Interviewer: What is the target?

Designer: A putative pterin-4-alpha-carbinolamine dehydratase from Phycisphaerae, or possibly one domain of it. The site is largely helical, with adjoining strand and loop residues and the chain's C-terminal end.

Interviewer: The target sequence is: MANKLSSDEINTKMSRIPHWSRSGDLIERTFVFPDFIASMRFVNQISIEAERTQHHPDILVKYNKVTLGYSTHDAGGLTFKDFDGAIAADAACGI

The starting binder is an antibody Fv, numbered sequentially along each chain: VH: EVQLVESGGGLVQPGGSLRLSCAASGFTVSNYLIHWVRQAPGKGLEWVAAIVAYADRTYYADSVKGRFTISADTSKNTAYLQMNSLRAEDTAVYYCSRYAIRTMEIVWGQGTLVTVSS VL: DIQMTQSPSSLSASVGDRVTITCRASQDIFDFLAWYQQKPGKAPKLLIYSADTLESGVPSRFSGSRSGTDFTLTISSLQPEDFATYYCQQYIVTRQTFGQGTKVEIK

How are replacements judged?

Designer: Each step is compared with the incumbent, the best design so far. All structures and effects on binding come from computation, not experiment.

Interviewer: What does Y to F at VH position 54, in CDR-H2, do?

Designer: It ranks higher and becomes the incumbent. The tyrosine lies against target P18 and D90, hydrogen bonding to D90. Phenylalanine gives up that bond and P18, but stays beside D90 and reaches A91 and I95. Nearby, VH N31 and Y32 gain contact with the target's tail. Nonpolar packing seems worth more here than the hydroxyl.

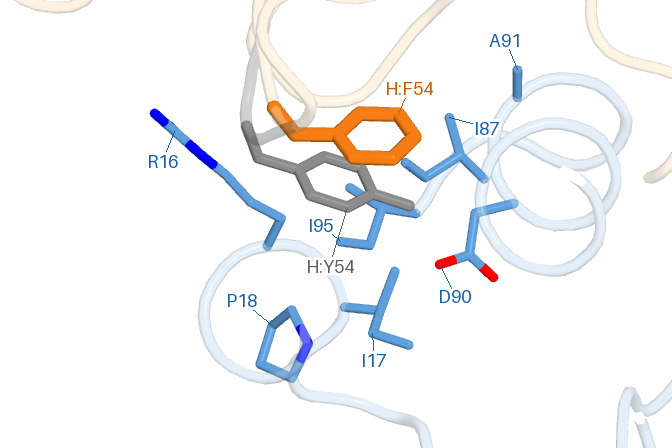
VH Y to F at position 54 near target P18, D90, A91 and I95, with the old side chain gray, the new one orange and target residues blue. The close-ups each come from a single predicted structure, whose polar contacts are dashed; some don't hold up in repeat predictions, and the text doesn't count them.

Interviewer: And F to K at that position?

Designer: That is a far poorer predicted binder, with no reliable placement on the target. A flexible, charged lysine is probably a bad substitute for a ring against target A91 and I95, even with acidic D90 nearby.

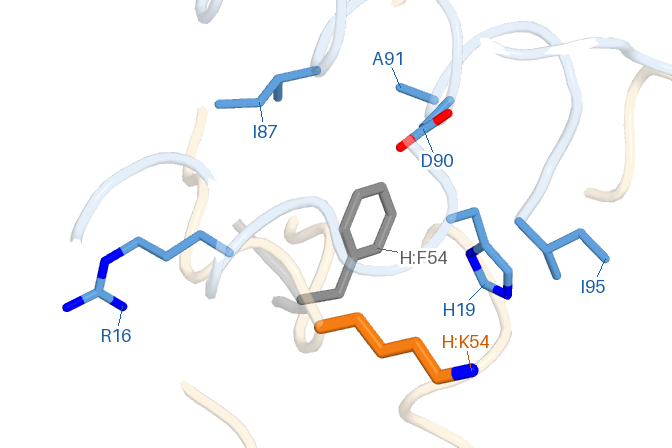
VH F to K at position 54, with target R16, D90, A91 and I95.

Interviewer: What about F to D there?

Designer: It also ranks far lower, and its pose is uncertain. Aspartate would remove the ring's packing and bring a negative charge toward target D90. Since both charges fare badly, the spot appears to favor an uncharged, largely nonpolar group.

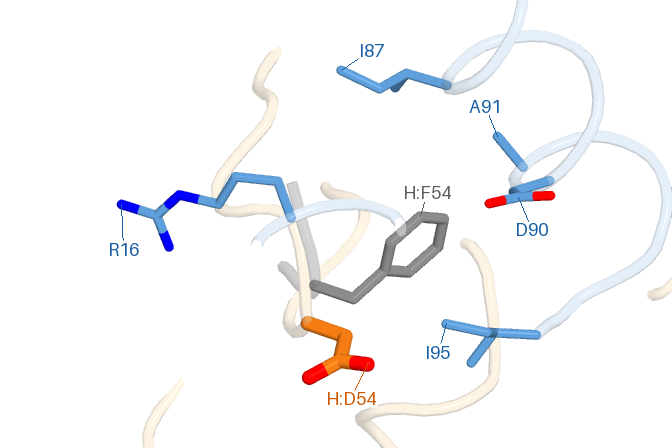
VH F to D at position 54, laid onto the earlier pose beside target D90, A91 and I95.

Interviewer: How does N to F at VH position 31, in CDR-H1, fare?

Designer: It ranks much lower. Both residues touch target I95 and share a backbone hydrogen bond with it. Elsewhere, VH R102 gains contacts, while VH I101 loses target R41, F42 and a backbone bond to A92. The bulky ring may shift CDR-H3, though nothing at position 31 itself explains the drop.

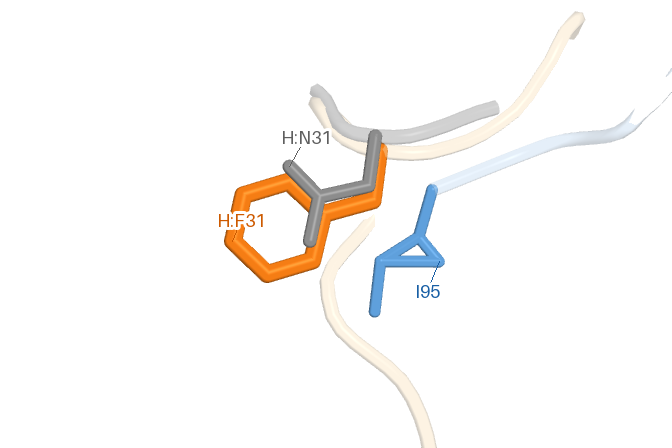
VH N to F at position 31, with target I95.

Interviewer: In CDR-L3, what comes of I to E at VL position 92?

Designer: A far poorer predicted binder, which the model cannot place with confidence. The isoleucine rests on target Q45 and I48, its backbone hydrogen bonding to Q45. Glutamate could in principle keep that bond, so the likelier problem is a charge against nonpolar I48.

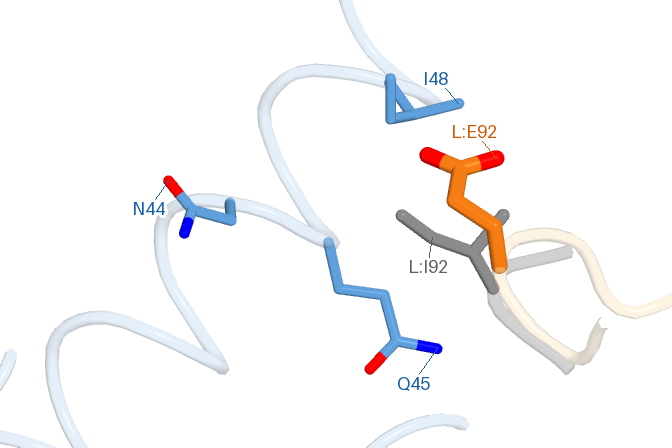
VL I to E at position 92, superimposed on the earlier pose with target N44, Q45 and I48.

Interviewer: What about F to T at VL position 30, in CDR-L1?

Designer: The design ranks far lower and has no dependable pose. The phenylalanine covers target N44 and I48 on the helix surface, and a small, polar threonine presumably cannot cover them as well.

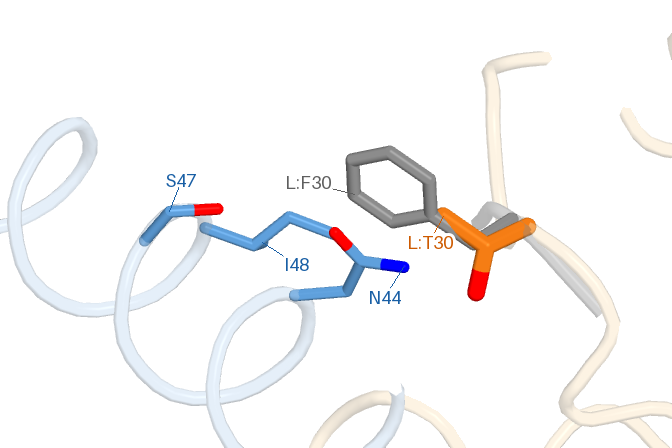
VL F to T at position 30, with target N44, S47 and I48.

Interviewer: And V to P at VL position 93?

Designer: It ranks lower. Valine only grazes target I48, whereas proline sits against Q45 and A92, and some other contacts appear too. However, neighboring VL I92 loses its packing on Q45. Proline's rigid backbone may bend the loop at that neighbor's expense.

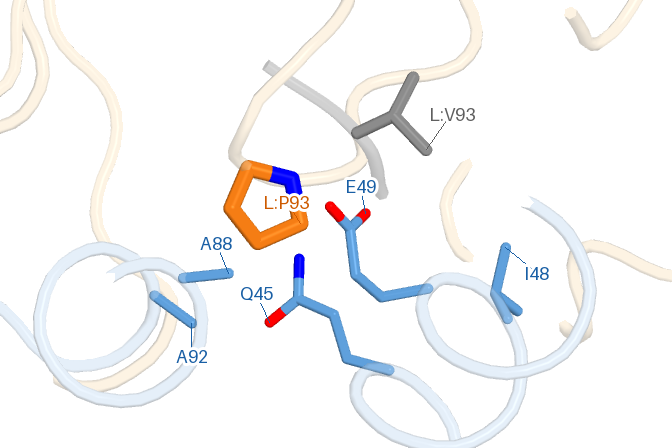
VL V to P at position 93, with target Q45, I48 and A92.

Interviewer: The next step combines L to S at VH position 33, R to P at VH position 57 and F to W at VL position 32. What happens?

Designer: Together they rank far lower, leaving the binding geometry unresolved. In the incumbent, VH L33 brushes target A91, VH R57 pairs with D84 and touches I87, and VL F32 lies on R41 and Q45. A lost charge, a constrained backbone or a larger ring could each matter, and this step cannot separate them.

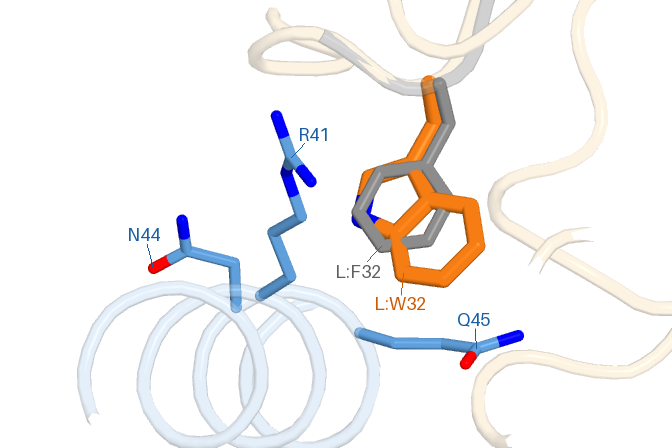
VL F to W at position 32, one of the combined replacements, with target R41, N44 and Q45.

Interviewer: What does A to G at VH position 55 give?

Designer: A much poorer predicted binder, without a trustworthy pose. Alanine's methyl group meets target I87. Glycine removes that group and makes the backbone more flexible, which may unsettle CDR-H2 right beside F54.

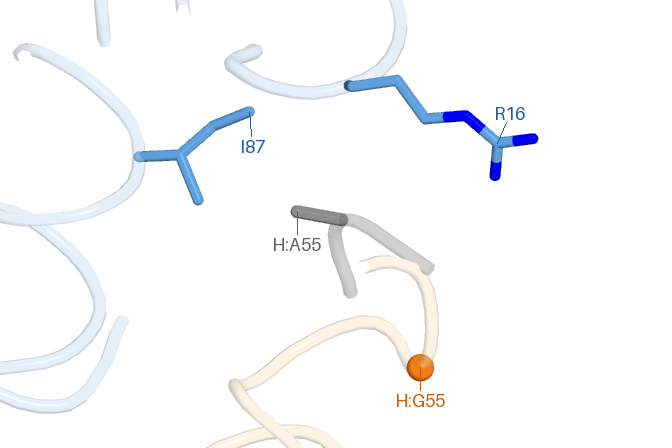
VH A to G at position 55, overlaid on the earlier pose with target R16 and I87.

Interviewer: How about R to Y at VH position 57?

Designer: That ranks lower. Tyrosine keeps the contact with target I87 and avoids arginine's like-charge approach to K13, but forfeits the salt bridge to D84. VH Y32 and I101 also lose contacts with the C-terminal region, while VH A55 and R102 gain some. The lost charge pair may contribute.

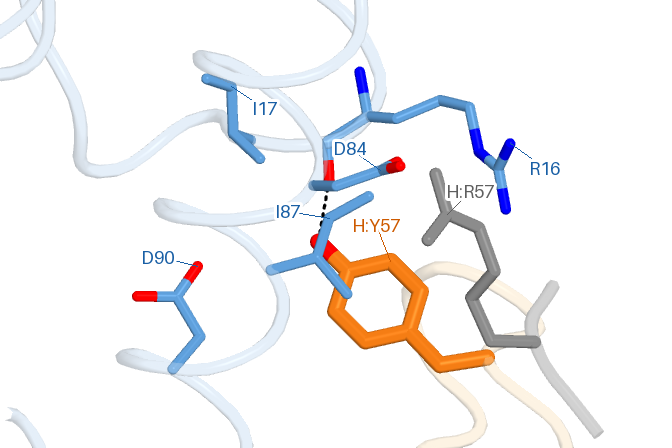
VH R to Y at position 57, with target R16, D84 and I87.

Interviewer: In CDR-H3, what follows from A to S at VH position 100?

Designer: It is a better predicted binder and the new incumbent. Alanine hardly reaches target A92 and C93, while serine hydrogen bonds to the C93 backbone. VH I101 and R102 also gain packing on A92 and C93, respectively. A small hydroxyl seems able to engage the backbone without crowding the loop.

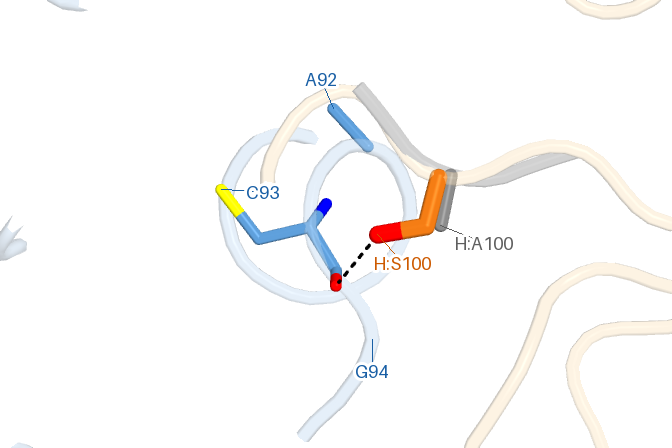
VH A to S at position 100, with target A92, C93 and G94.

Interviewer: And R to L at VH position 57?

Designer: It ranks below the incumbent. Leucine keeps target I87 but cannot pair with D84. The VH D56 salt bridge to R16, the VH S100 bond to C93 and the VH F54 contact with A91 also disappear. In this setting, arginine may help hold the surrounding contacts in place.

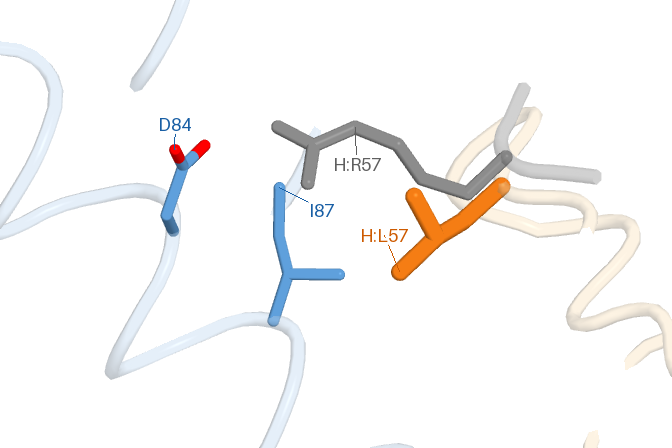
VH R to L at position 57, with target D84 and I87.

Interviewer: What about F to N at VH position 54, S to T at VH position 100 and D to N at VL position 31, all together?

Designer: The combination ranks far lower, and no convincing complex emerges. It removes the ring against target A91 and I95, adds bulk beside C93 and neutralizes the salt-bridge partner of R41. Losing the ring fits the earlier results at position 54, but no single replacement can be blamed.

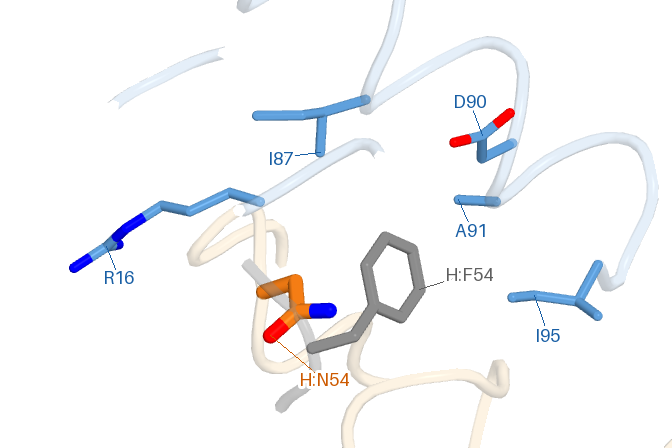
VH F to N at position 54, one of the combined replacements, with target D90, A91 and I95.

Interviewer: How does VH fare with V to M at position 52, R to L at position 57 and M to A at position 104?

Designer: This ranks higher, and all three carry forward in the incumbent. M52 keeps valine's contact with target A91 and extends to I95. L57 holds I87 without the D84 salt bridge, and A104 gives up methionine's contact with R41. VH F54 moves from D90 and A91 toward P18, VH A55 trades I87 for a backbone hydrogen bond to R16, and VH R102 picks up F33.

Since L57 alone ranks lower, the gain presumably depends on one or both companions. The longer nonpolar reach of M52 is plausible, but nothing isolates it.

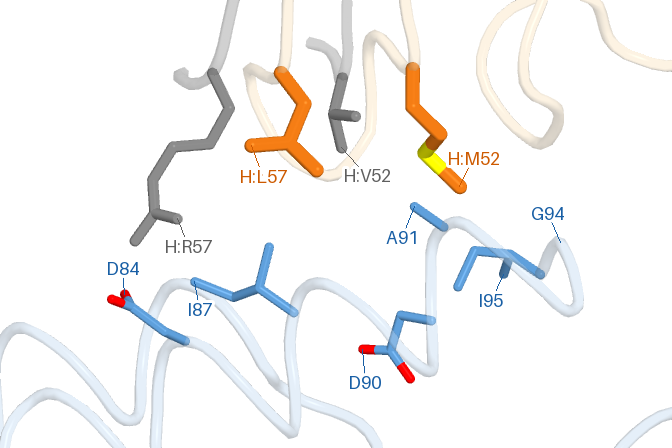
VH V to M at position 52 and R to L at position 57, with target D84, I87, A91 and I95.

Interviewer: What does F to I at VL position 30 do?

Designer: It makes a far poorer predicted binder. Isoleucine touches the same target residues, N44 and I48, so the contacts do not explain it. Taken with threonine, it suggests that this surface prefers a broad, flat ring to a smaller branched side chain, even a hydrophobic one.

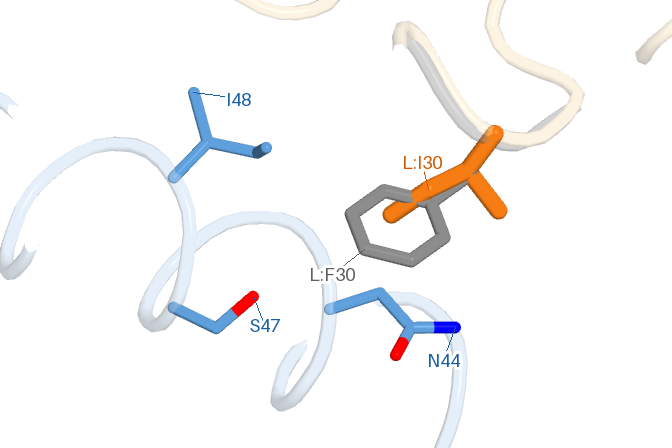
VL F to I at position 30, with target N44, S47 and I48.

Interviewer: And F to W at VL position 32, on its own?

Designer: It ranks much lower. Tryptophan retains target R41 and Q45 and even adds a hydrogen bond to the R41 backbone. But VH I101 loses Q45 and VH R102 loses F33, so the larger ring may displace CDR-H3. It could also have contributed to the earlier combination's drop.

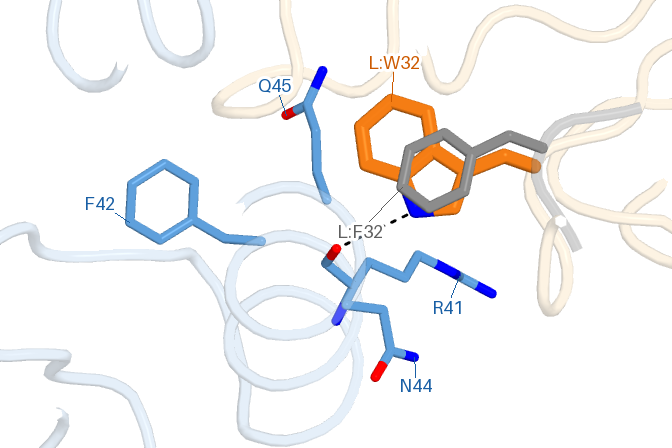
VL F to W at position 32, with target R41, F42, N44 and Q45.

Interviewer: What is the result of L to W at VH position 57?

Designer: A poorer predicted binder. Both side chains lie against target I87, and no contact change accounts for the difference. As with tyrosine, an aromatic ring here finds no additional partner.

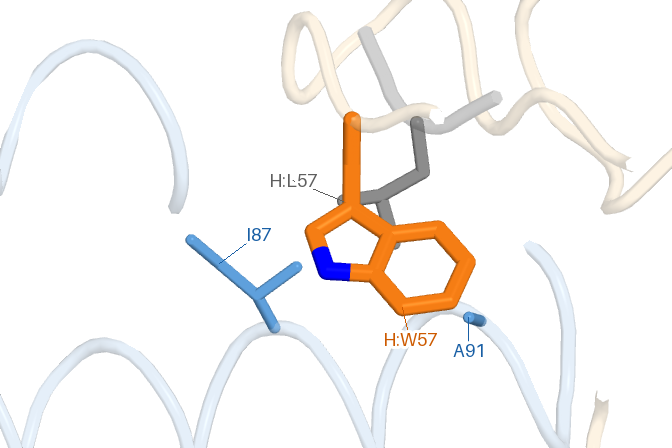
VH L to W at position 57, with target I87 and A91.

Interviewer: What about N to R at VH position 31, L to Y at VH position 33 and I to H at VL position 92, combined?

Designer: They rank far lower, and the model settles on no credible pose. The VH replacements add bulk near target I95 and A91, while histidine puts a more polar group by Q45 and I48. Any of them could be responsible.

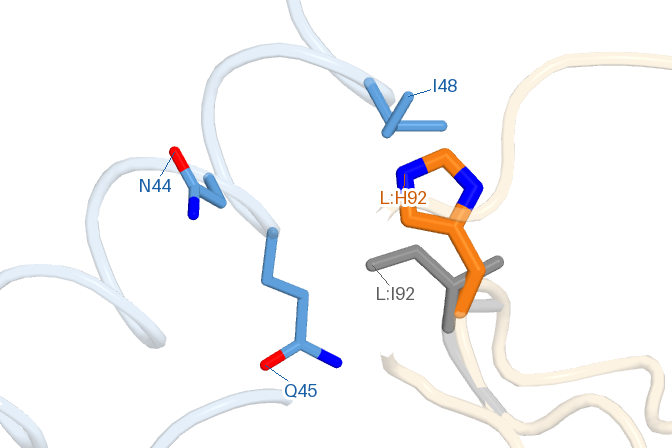
VL I to H at position 92, one of the combined replacements, laid onto the earlier pose with target N44, Q45 and I48.

Interviewer: Which design is best overall?

Designer: The one with VH M52, F54, L57, S100 and A104, and an unchanged VL. It ranks far higher than the start, with a confidently predicted interface. Its sequence is: VH: EVQLVESGGGLVQPGGSLRLSCAASGFTVSNYLIHWVRQAPGKGLEWVAAIMAFADLTYYADSVKGRFTISADTSKNTAYLQMNSLRAEDTAVYYCSRYSIRTAEIVWGQGTLVTVSS VL: DIQMTQSPSSLSASVGDRVTITCRASQDIFDFLAWYQQKPGKAPKLLIYSADTLESGVPSRFSGSRSGTDFTLTISSLQPEDFATYYCQQYIVTRQTFGQGTKVEIK

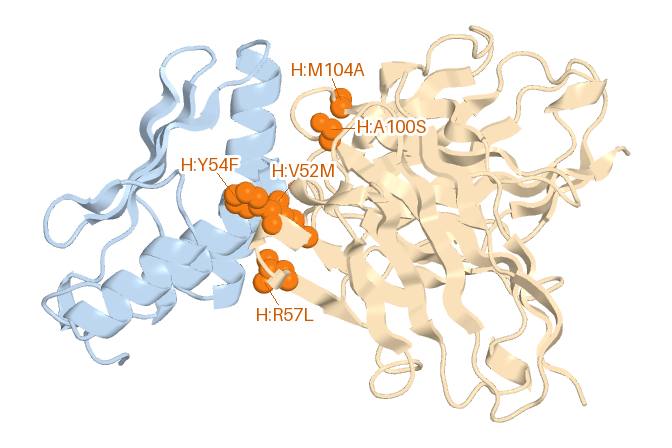
The whole final complex, with the target pale blue, the binder pale orange and side chains that differ from the start as orange spheres.

Interviewer: So what does this target want from a binder?

Designer: The predictions favor nonpolar cover around the target's C-terminal end, with phenylalanine at VH 54 against P18, H19 and I95, and VH M52 against A91 and I95. They favor keeping VH N31 beside I95 and VH A55 near R16. Serine is preferred to alanine at VH 100, although its bond to C93 is not evident in the final model. At VH 57, leucine on I87 is favored only together with M52 and A104; without them, arginine ranks higher.

In CDR-H3, I101 meets target R41, F42, Q45 and C93, while R102 lies against F33 and C93 and bonds to the V32 and G94 backbones. Neither is varied, so their ideal chemistry is untested. Along the helix from R41 to I48, the predictions favor phenylalanine at VL 30 and 32 and isoleucine at VL 92, with VL D31 supplying a salt bridge to R41.

They disfavor charge at VH 54 or VL 92, glycine at VH 55, proline at VL 93, smaller branched residues at VL 30, and larger rings at VH 31, VH 57 or VL 32. An added contact is no guarantee of better predicted binding, especially when a neighbor loses its own.